User: The target is archaemetzincin: MAGKIVIVPIGEVDGGILESLQDSIGKILEKEVCMGQALNPPDFAYNGRRKQYFSSAILLKLKEVEREIGDRVLGVVDFDLYVPSLNFVFGEADLENRVAIISLCRLRQEFYGLSEDMEQFKERVLKEGIHELGHTYGLGHCSNPLCVMHFSNRLLDTDIKKASLCPQCGKRFKQGRLSPD

The starting nanobody, numbered sequentially along its chain, is: QVQLVETGGGLVQTGGSLRLSCKASGRTFSIAAMGWFRQAPGKERDFVAKIFRNGREITYADSVKGRFTISRDNASNMVYLLMNNLKPEDTAVYYCAASSRWSRYSTSPELYKYWGQGTQVTVSS

A model of the two together, with the target as the first chain:
């Protein structure tokens, strides 16, 4: 049987967003999705100058989440993330360890001084979650701008694409689900 | 669990060309990207280029853009670095590296778990 997806909140994350994400990912990827034990943000990952957390250090903590072979872990945080050489990231994925992380804070209109748009926010969170999870199944970036695996340089790119895999990426996703570990 | 072996280094005159090769073996299905770093004596490892497994997402360091070309052959698990118009400042040990991370623009060696032993490239005047 194919493995499940474990959503792991890290720090304070809105429960309504988590519930929506769990339900939608399960429908789109046709996978069992469950909530894992919430974690505290690791103190050593925080960079005070940036006021951001080092994304790769959070991924290291997510590797430790107890799960079955074939399971994927999606960490969800509501604080800002970075990797070296970039000002921030919306998320990151590790194919070998089958873990991914997304950050909610920059997906809100309020982050940019604009009025709240909860529907748009939920859609962005879903797209980022599926995008990073797709990487854990071996999917790369897609050239189709409507595919969830299309690389987003900015939020407009995220808003244009759908939360679904294009037919080509969908085919590759099914092949990855059948690959031995 | 992944082994990387570089070949193709050597001595070349300024303006010349070399082609480096890197063969990956082992659990290569877990690799998202492969690339090249270089290290001159007394310096840290510097990013040169990377290519993702789809063969189309490519990043170069500014110092080599237009002169170096990275490519890969997934069937043979080979990654190549064609180095044209070589300069003395390109002299370094060149390392092949592999990562399971999907970080398109990051050039940090921290993202690479697997490394080859390196191959010397020397560019003489």

Advisor: Every structure here is a computed model of the two proteins together, so each outcome is a prediction, not a measurement.

User: What does the binder change R101→K do?

Advisor: R101, in CDR3, forms salt bridges with the target's E92 and D94, hydrogen-bonds to its S56 and rests against its L59. With lysine, predicted binding is about the same. K101 keeps the D94 salt bridge and still touches S56, while the binder's S106 gains contact with target L86. A positive charge near D94 may be enough here. The starting design stays the parent, on which the next mutant is built.

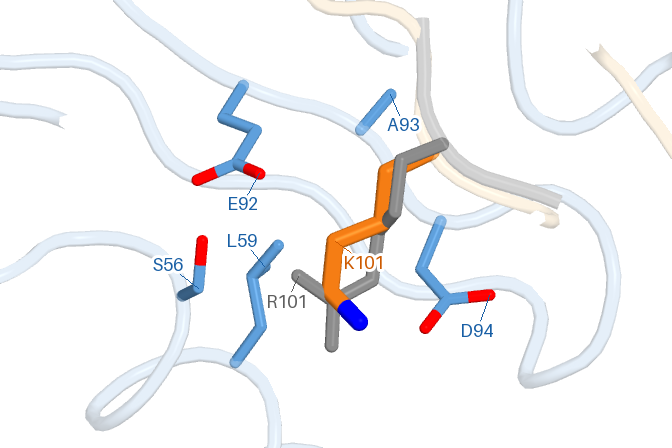
R101→K, with the old side chain gray, the new one orange, and target residues including S56, L59, E92 and D94 blue. In every panel, a dashed line is a polar contact in that particular model; the text follows the consensus of the predictions, so the two can differ.

User: What about Y105→F?

Advisor: This CDR3 tyrosine lies against the target's L86 and F151 and hydrogen-bonds to its N153. The mutant is about as likely to bind, by the model, and is not kept. Phenylalanine loses the hydrogen bond but retains the nonpolar contacts, suggesting that the hydroxyl adds little.

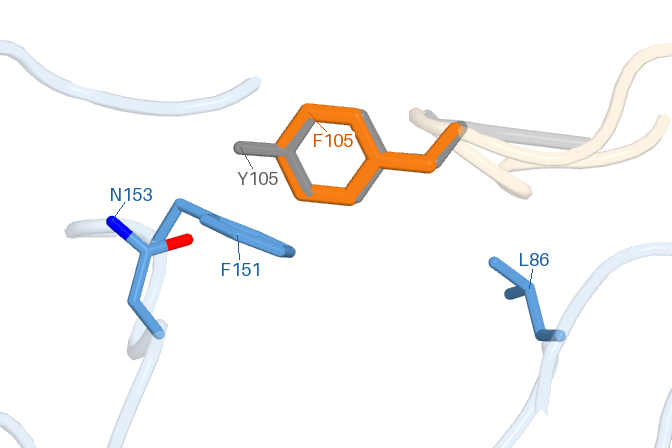
Y105→F beside target residues L86, F151 and N153.

User: And E57→Q?

Advisor: E57, in CDR2, sits against the target's H141, hydrogen-bonding to its backbone and side chain. The change is predicted to weaken binding greatly, so the parent stays. The mutant cannot be placed reliably on the target, leaving no new contacts to read. Glutamine is nearly the same shape as glutamate but neutral, so the lost charge is a plausible cause.

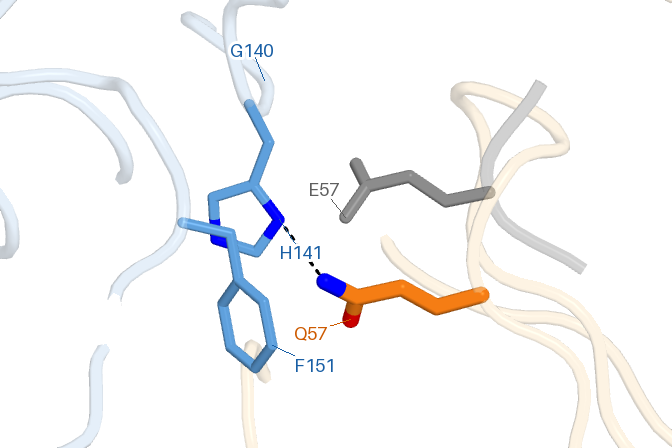
E57→Q with the target's G140, H141 and F151.

User: How does S108→A fare?

Advisor: S108, in CDR3, touches the target's P84. Predicted binding is essentially unchanged, and serine is retained. Alanine meets the proline too, so this contact does not seem to need a hydroxyl.

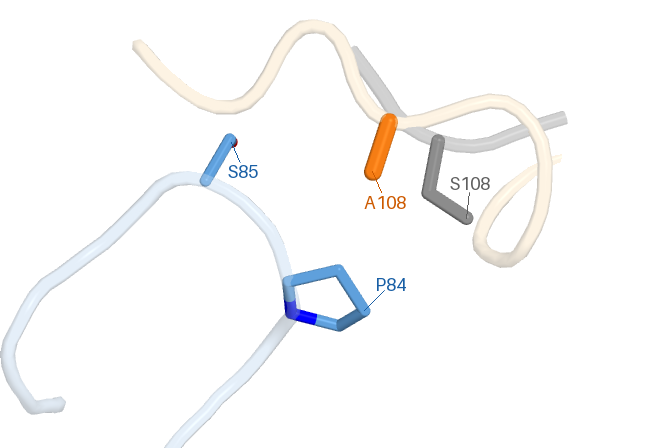
S108→A near target residues P84 and S85.

User: What happens with S30→H + I31→W + T107→L?

Advisor: In CDR1, S30 touches the target's E96 and I31 only grazes its L95. In CDR3, the backbone of T107 hydrogen-bonds to target S85. This mutant is far less likely to bind, by the model, and is dropped. No dependable arrangement of the complex emerges. All three side chains grow, which could crowd the interface, but no single change can be blamed.

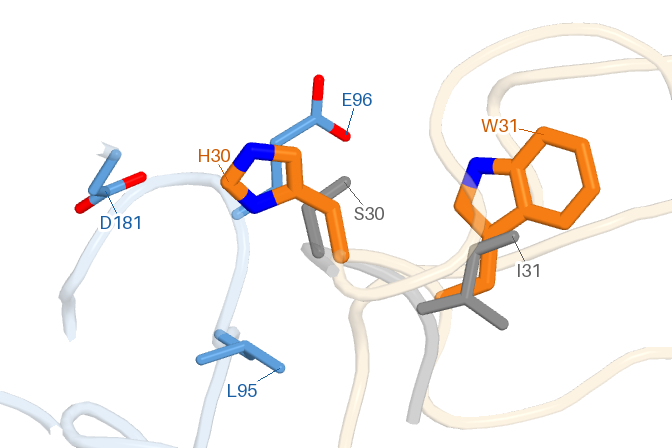
S30→H + I31→W with target residues L95, E96 and D181.

User: What does S100→L do?

Advisor: S100, in CDR3, hydrogen-bonds to the target's D94, pairs backbone to backbone with its L95, and nestles against L95 and E96. Leucine is predicted to weaken binding sharply and is not adopted. The model finds no convincing fit. Leucine cannot replace the hydroxyl's hydrogen bond, and it is probably too bulky where the two backbones come so close.

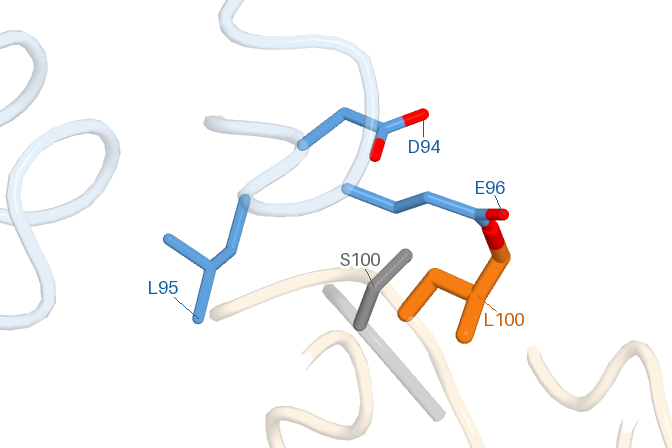
S100→L next to the target's D94, L95 and E96.

User: And S100→K + R101→I + Y105→M?

Advisor: In the parent, S100 engages the target's D94 through E96, R101 pairs with its E92 and D94, and Y105 meets its L86, F151 and N153. By the model, the combination is much less likely to bind, so the parent stands. Its position on the target is uncertain. Losing the serine, the arginine and the aromatic ring together may remove too much of CDR3's grip, though their shares cannot be separated.

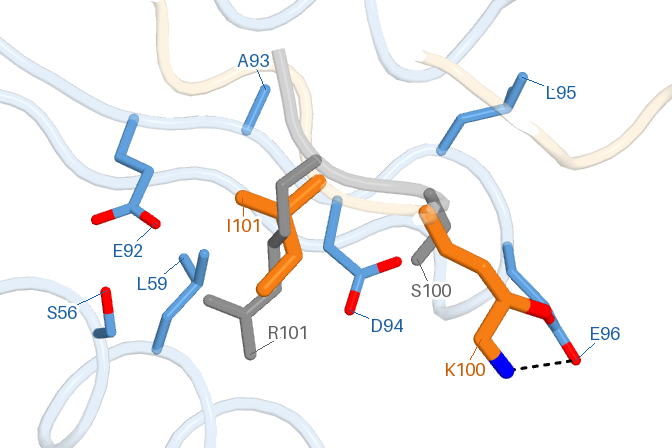
S100→K + R101→I among target residues including S56, E92, D94 and E96.

User: What about R104→K?

Advisor: R104, in CDR3, lies against the target's H141 and F151. Lysine is predicted to strengthen binding, and this mutant becomes the parent. K104 touches the same residues. Nearby, the binder's W102 gains contact with target A93 and a hydrogen bond to the backbone of target H135, while the binder's Y105 loses its bond to N153. The slimmer side chain may let the loop settle better around position 102.

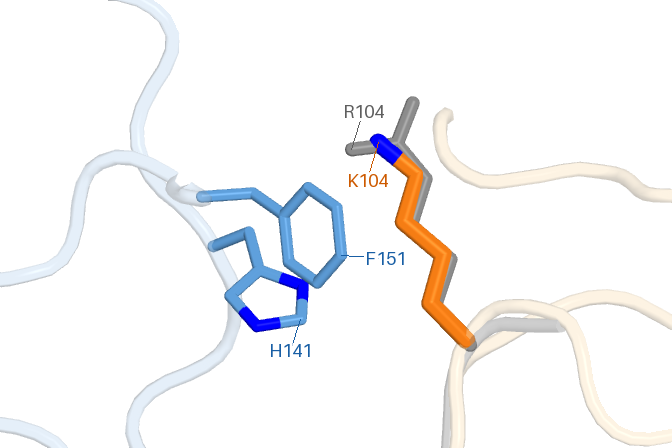
R104→K alongside target residues H141 and F151.

User: How does S100→N turn out?

Advisor: In the new parent, S100 still hydrogen-bonds to the target's D94 and the backbone of its L95, and touches E96. Asparagine is predicted to weaken binding severely, and serine stays. There is no trustworthy placement to inspect. Since a polar replacement fares as badly as leucine, size seems the likelier limit.

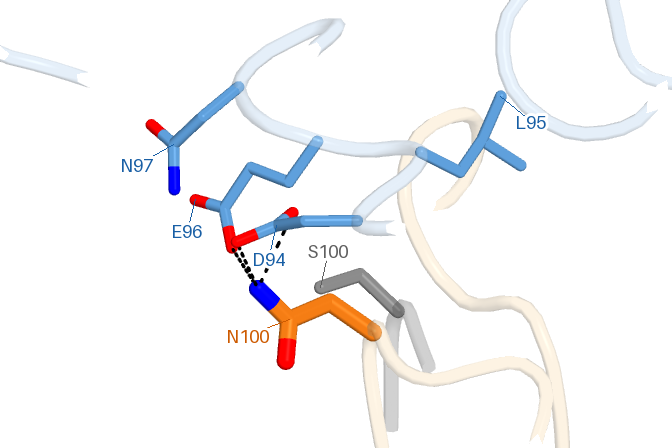
S100→N with the target's D94, L95, E96 and N97.

User: And S108→N?

Advisor: The binder's S108 still rests on target P84. The model makes this mutant far less likely to bind, and it is set aside. The complex is too uncertain to show new contacts. Given that alanine is tolerated, the space beside the proline may admit only a small residue.

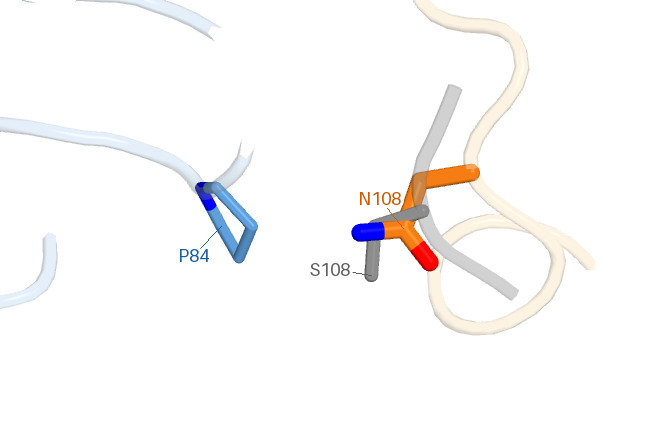
S108→N beside target P84.

User: What does S103→N do?

Advisor: S103, in CDR3, only brushes the target's V83 and E92. Predicted binding stays about level, so the parent keeps serine. N103 reaches E92 and hydrogen-bonds to it, but the binder's W102 loses its recently gained contacts with A93 and the H135 backbone, and the binder's R27 loses a salt bridge to target D181. The gains and losses may cancel.

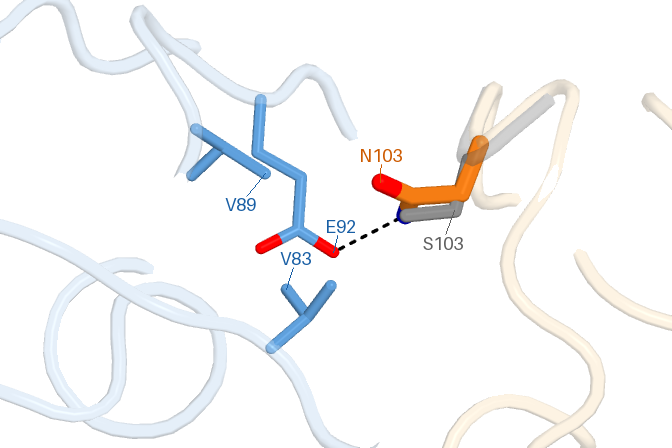
S103→N near target residues V83, V89 and E92.

User: What happens with S30→V + W102→Y + S103→N?

Advisor: S30 touches the target's E96, and S103 skims its V83 and E92. W102, in CDR3, lies against the target's A93, H135, L139 and G140, with hydrogen bonds to the backbones of A93 and H135. Together the changes are predicted to strengthen binding, and all three pass into the parent.

V30 still touches E96, and N103 makes only glancing contacts. Y102 keeps the backbone bond with A93 and sits against target L95, H135 and G140. The binder's R27 gains a salt bridge to E96, while its K104 leaves target H141. Because S103→N alone makes little difference, the gain probably involves the other changes or their combination, but neither is isolated.

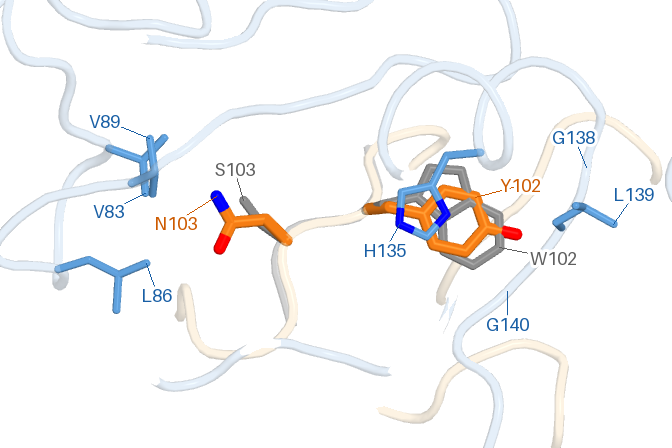
W102→Y + S103→N with target residues including V83, V89, H135 and G140.

User: What about Y102→F?

Advisor: Y102 contacts the target's L95, H135 and G140, and its backbone bonds to that of A93. The mutant is more likely to bind, by the model, and takes over as parent. F102 keeps the ring contacts and adds target L139, although the backbone bond is gone. This largely nonpolar patch seems to prefer a ring without a hydroxyl, which is costly to bury.

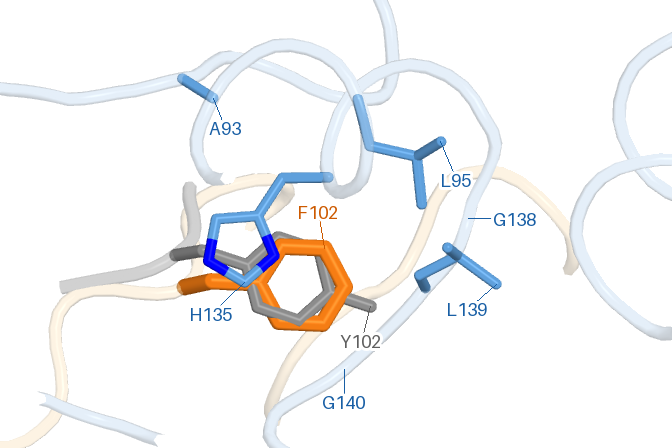
Y102→F among target residues including L95, H135, L139 and G140.

User: And E57→D?

Advisor: The parent's E57 touches target H141 and hydrogen-bonds to it. Aspartate is predicted to strengthen binding and is carried forward. The shorter D57 hardly reaches H141, so its contacts do not explain the gain. Taken with the glutamine result, this suggests that negative charge matters more here than the direct hydrogen bond.

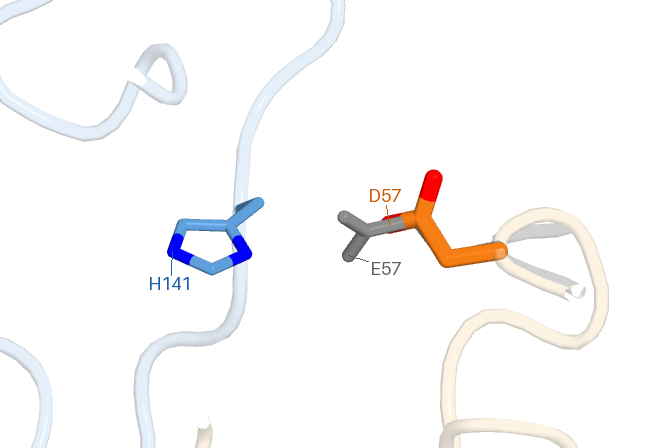
E57→D next to target H141.

User: How does N103→G fare?

Advisor: In this parent, N103 leans on the target's E92. With glycine the design is much less likely to bind, by the model, so asparagine remains. G103 makes no lasting contact. The binder's S100 also loses its packing against target L95, and its S106 loses hydrogen bonds to target S85 and the P84 backbone. Glycine's flexibility may loosen the surrounding loop in a way that serine and asparagine do not.

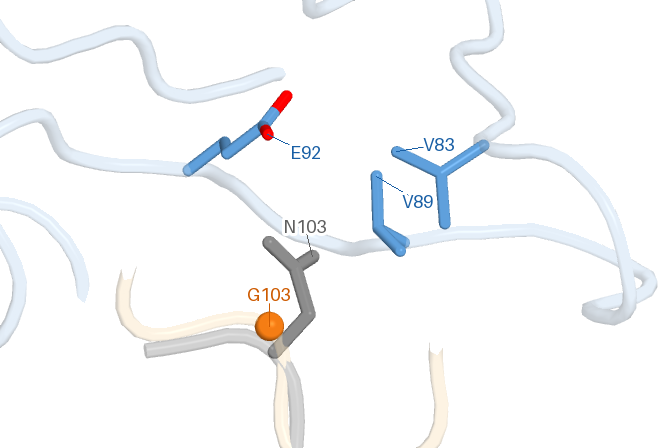
N103→G with the target's V83, V89 and E92.

User: What does S100→D do?

Advisor: S100 again hydrogen-bonds to target D94 and the L95 backbone, and fits against L95 and E96. The change is predicted to weaken binding greatly and is discarded. D100 keeps the backbone pairing and the E96 contact, but loses the bond to D94 and puts a negative charge close to both acidic residues. The binder's R27 also loses its salt bridge to target D181. Repulsion probably adds to the trouble that every larger residue tried has here.

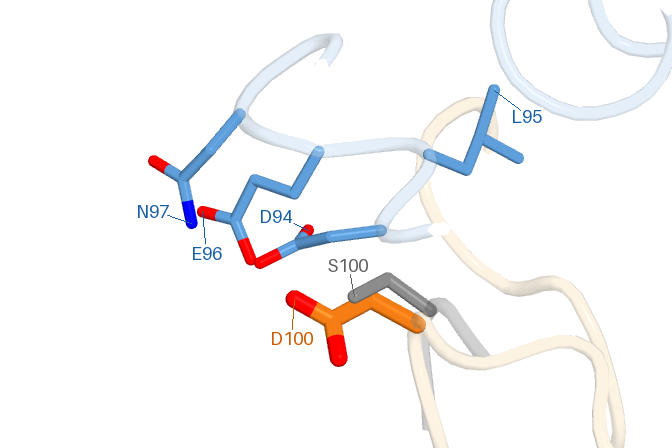
S100→D beside target residues D94, L95, E96 and N97.

User: And Y114→L?

Advisor: Y114, in CDR3, lies against the target's E96 and hydrogen-bonds to it. Leucine is predicted to weaken binding, so tyrosine is kept. L114 has no persistent contact with the target, presumably because it lacks both the ring's reach and the hydroxyl.

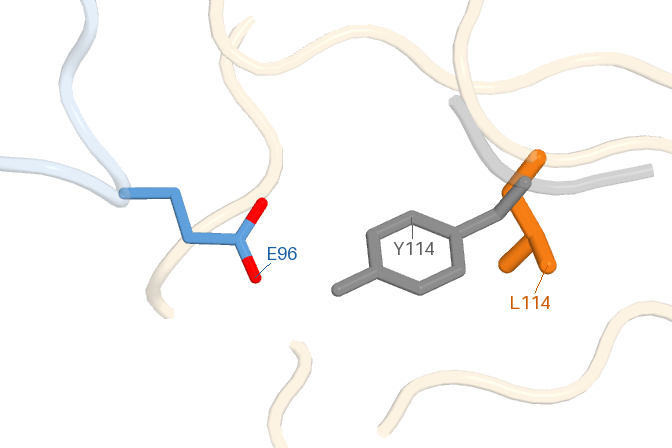
Y114→L near target E96.

User: Which design comes out best overall?

Advisor: The one carrying S30→V + E57→D + W102→F + S103→N + R104→K. By the model, it is far more likely to bind than the starting nanobody, and its interface is predicted with confidence. Its sequence is: QVQLVETGGGLVQTGGSLRLSCKASGRTFVIAAMGWFRQAPGKERDFVAKIFRNGRDITYADSVKGRFTISRDNASNMVYLLMNNLKPEDTAVYYCAASSRFNKYSTSPELYKYWGQGTQVTVSS

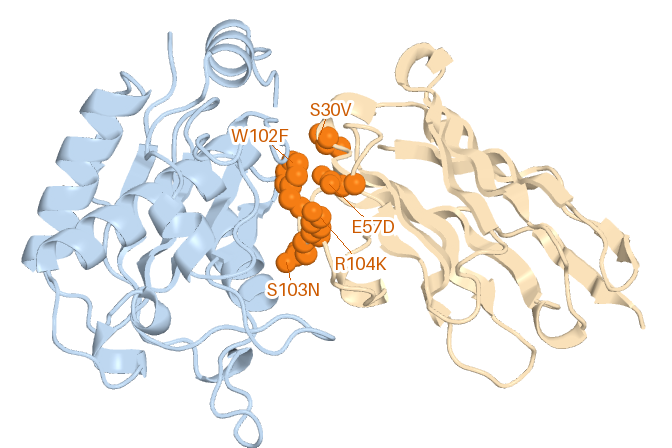
The final complex, with the target pale blue, the binder pale orange and the side chains that differ from the start as orange spheres.

User: What does this target want from a binder?

Advisor: The predictions favor an interface carried mainly by CDR3, much of it facing the target's acidic E92, D94 and E96. On the binder, that means a small serine at 100 and a positive charge at 101, with R27, K113 and the hydrogen-bonding Y114 gathered around E96.

They also favor aromatic rings on the nonpolar patches: phenylalanine at binder position 102, against target L95, H135 and G140, and tyrosine or phenylalanine at 105, against target F151. Lysine is preferred to arginine at 104. Binder residues 106 to 108 follow the target's P84 to L86 loop, with serine or alanine suiting 108. In CDR2, position 57 does best when acidic, particularly as aspartate.

The predictions count against larger or acidic residues at 100, glycine at 103, a residue as large as asparagine at 108, neutral glutamine at 57 and leucine at 114. They also disfavor adding bulk at 30, 31 and 107 all at once.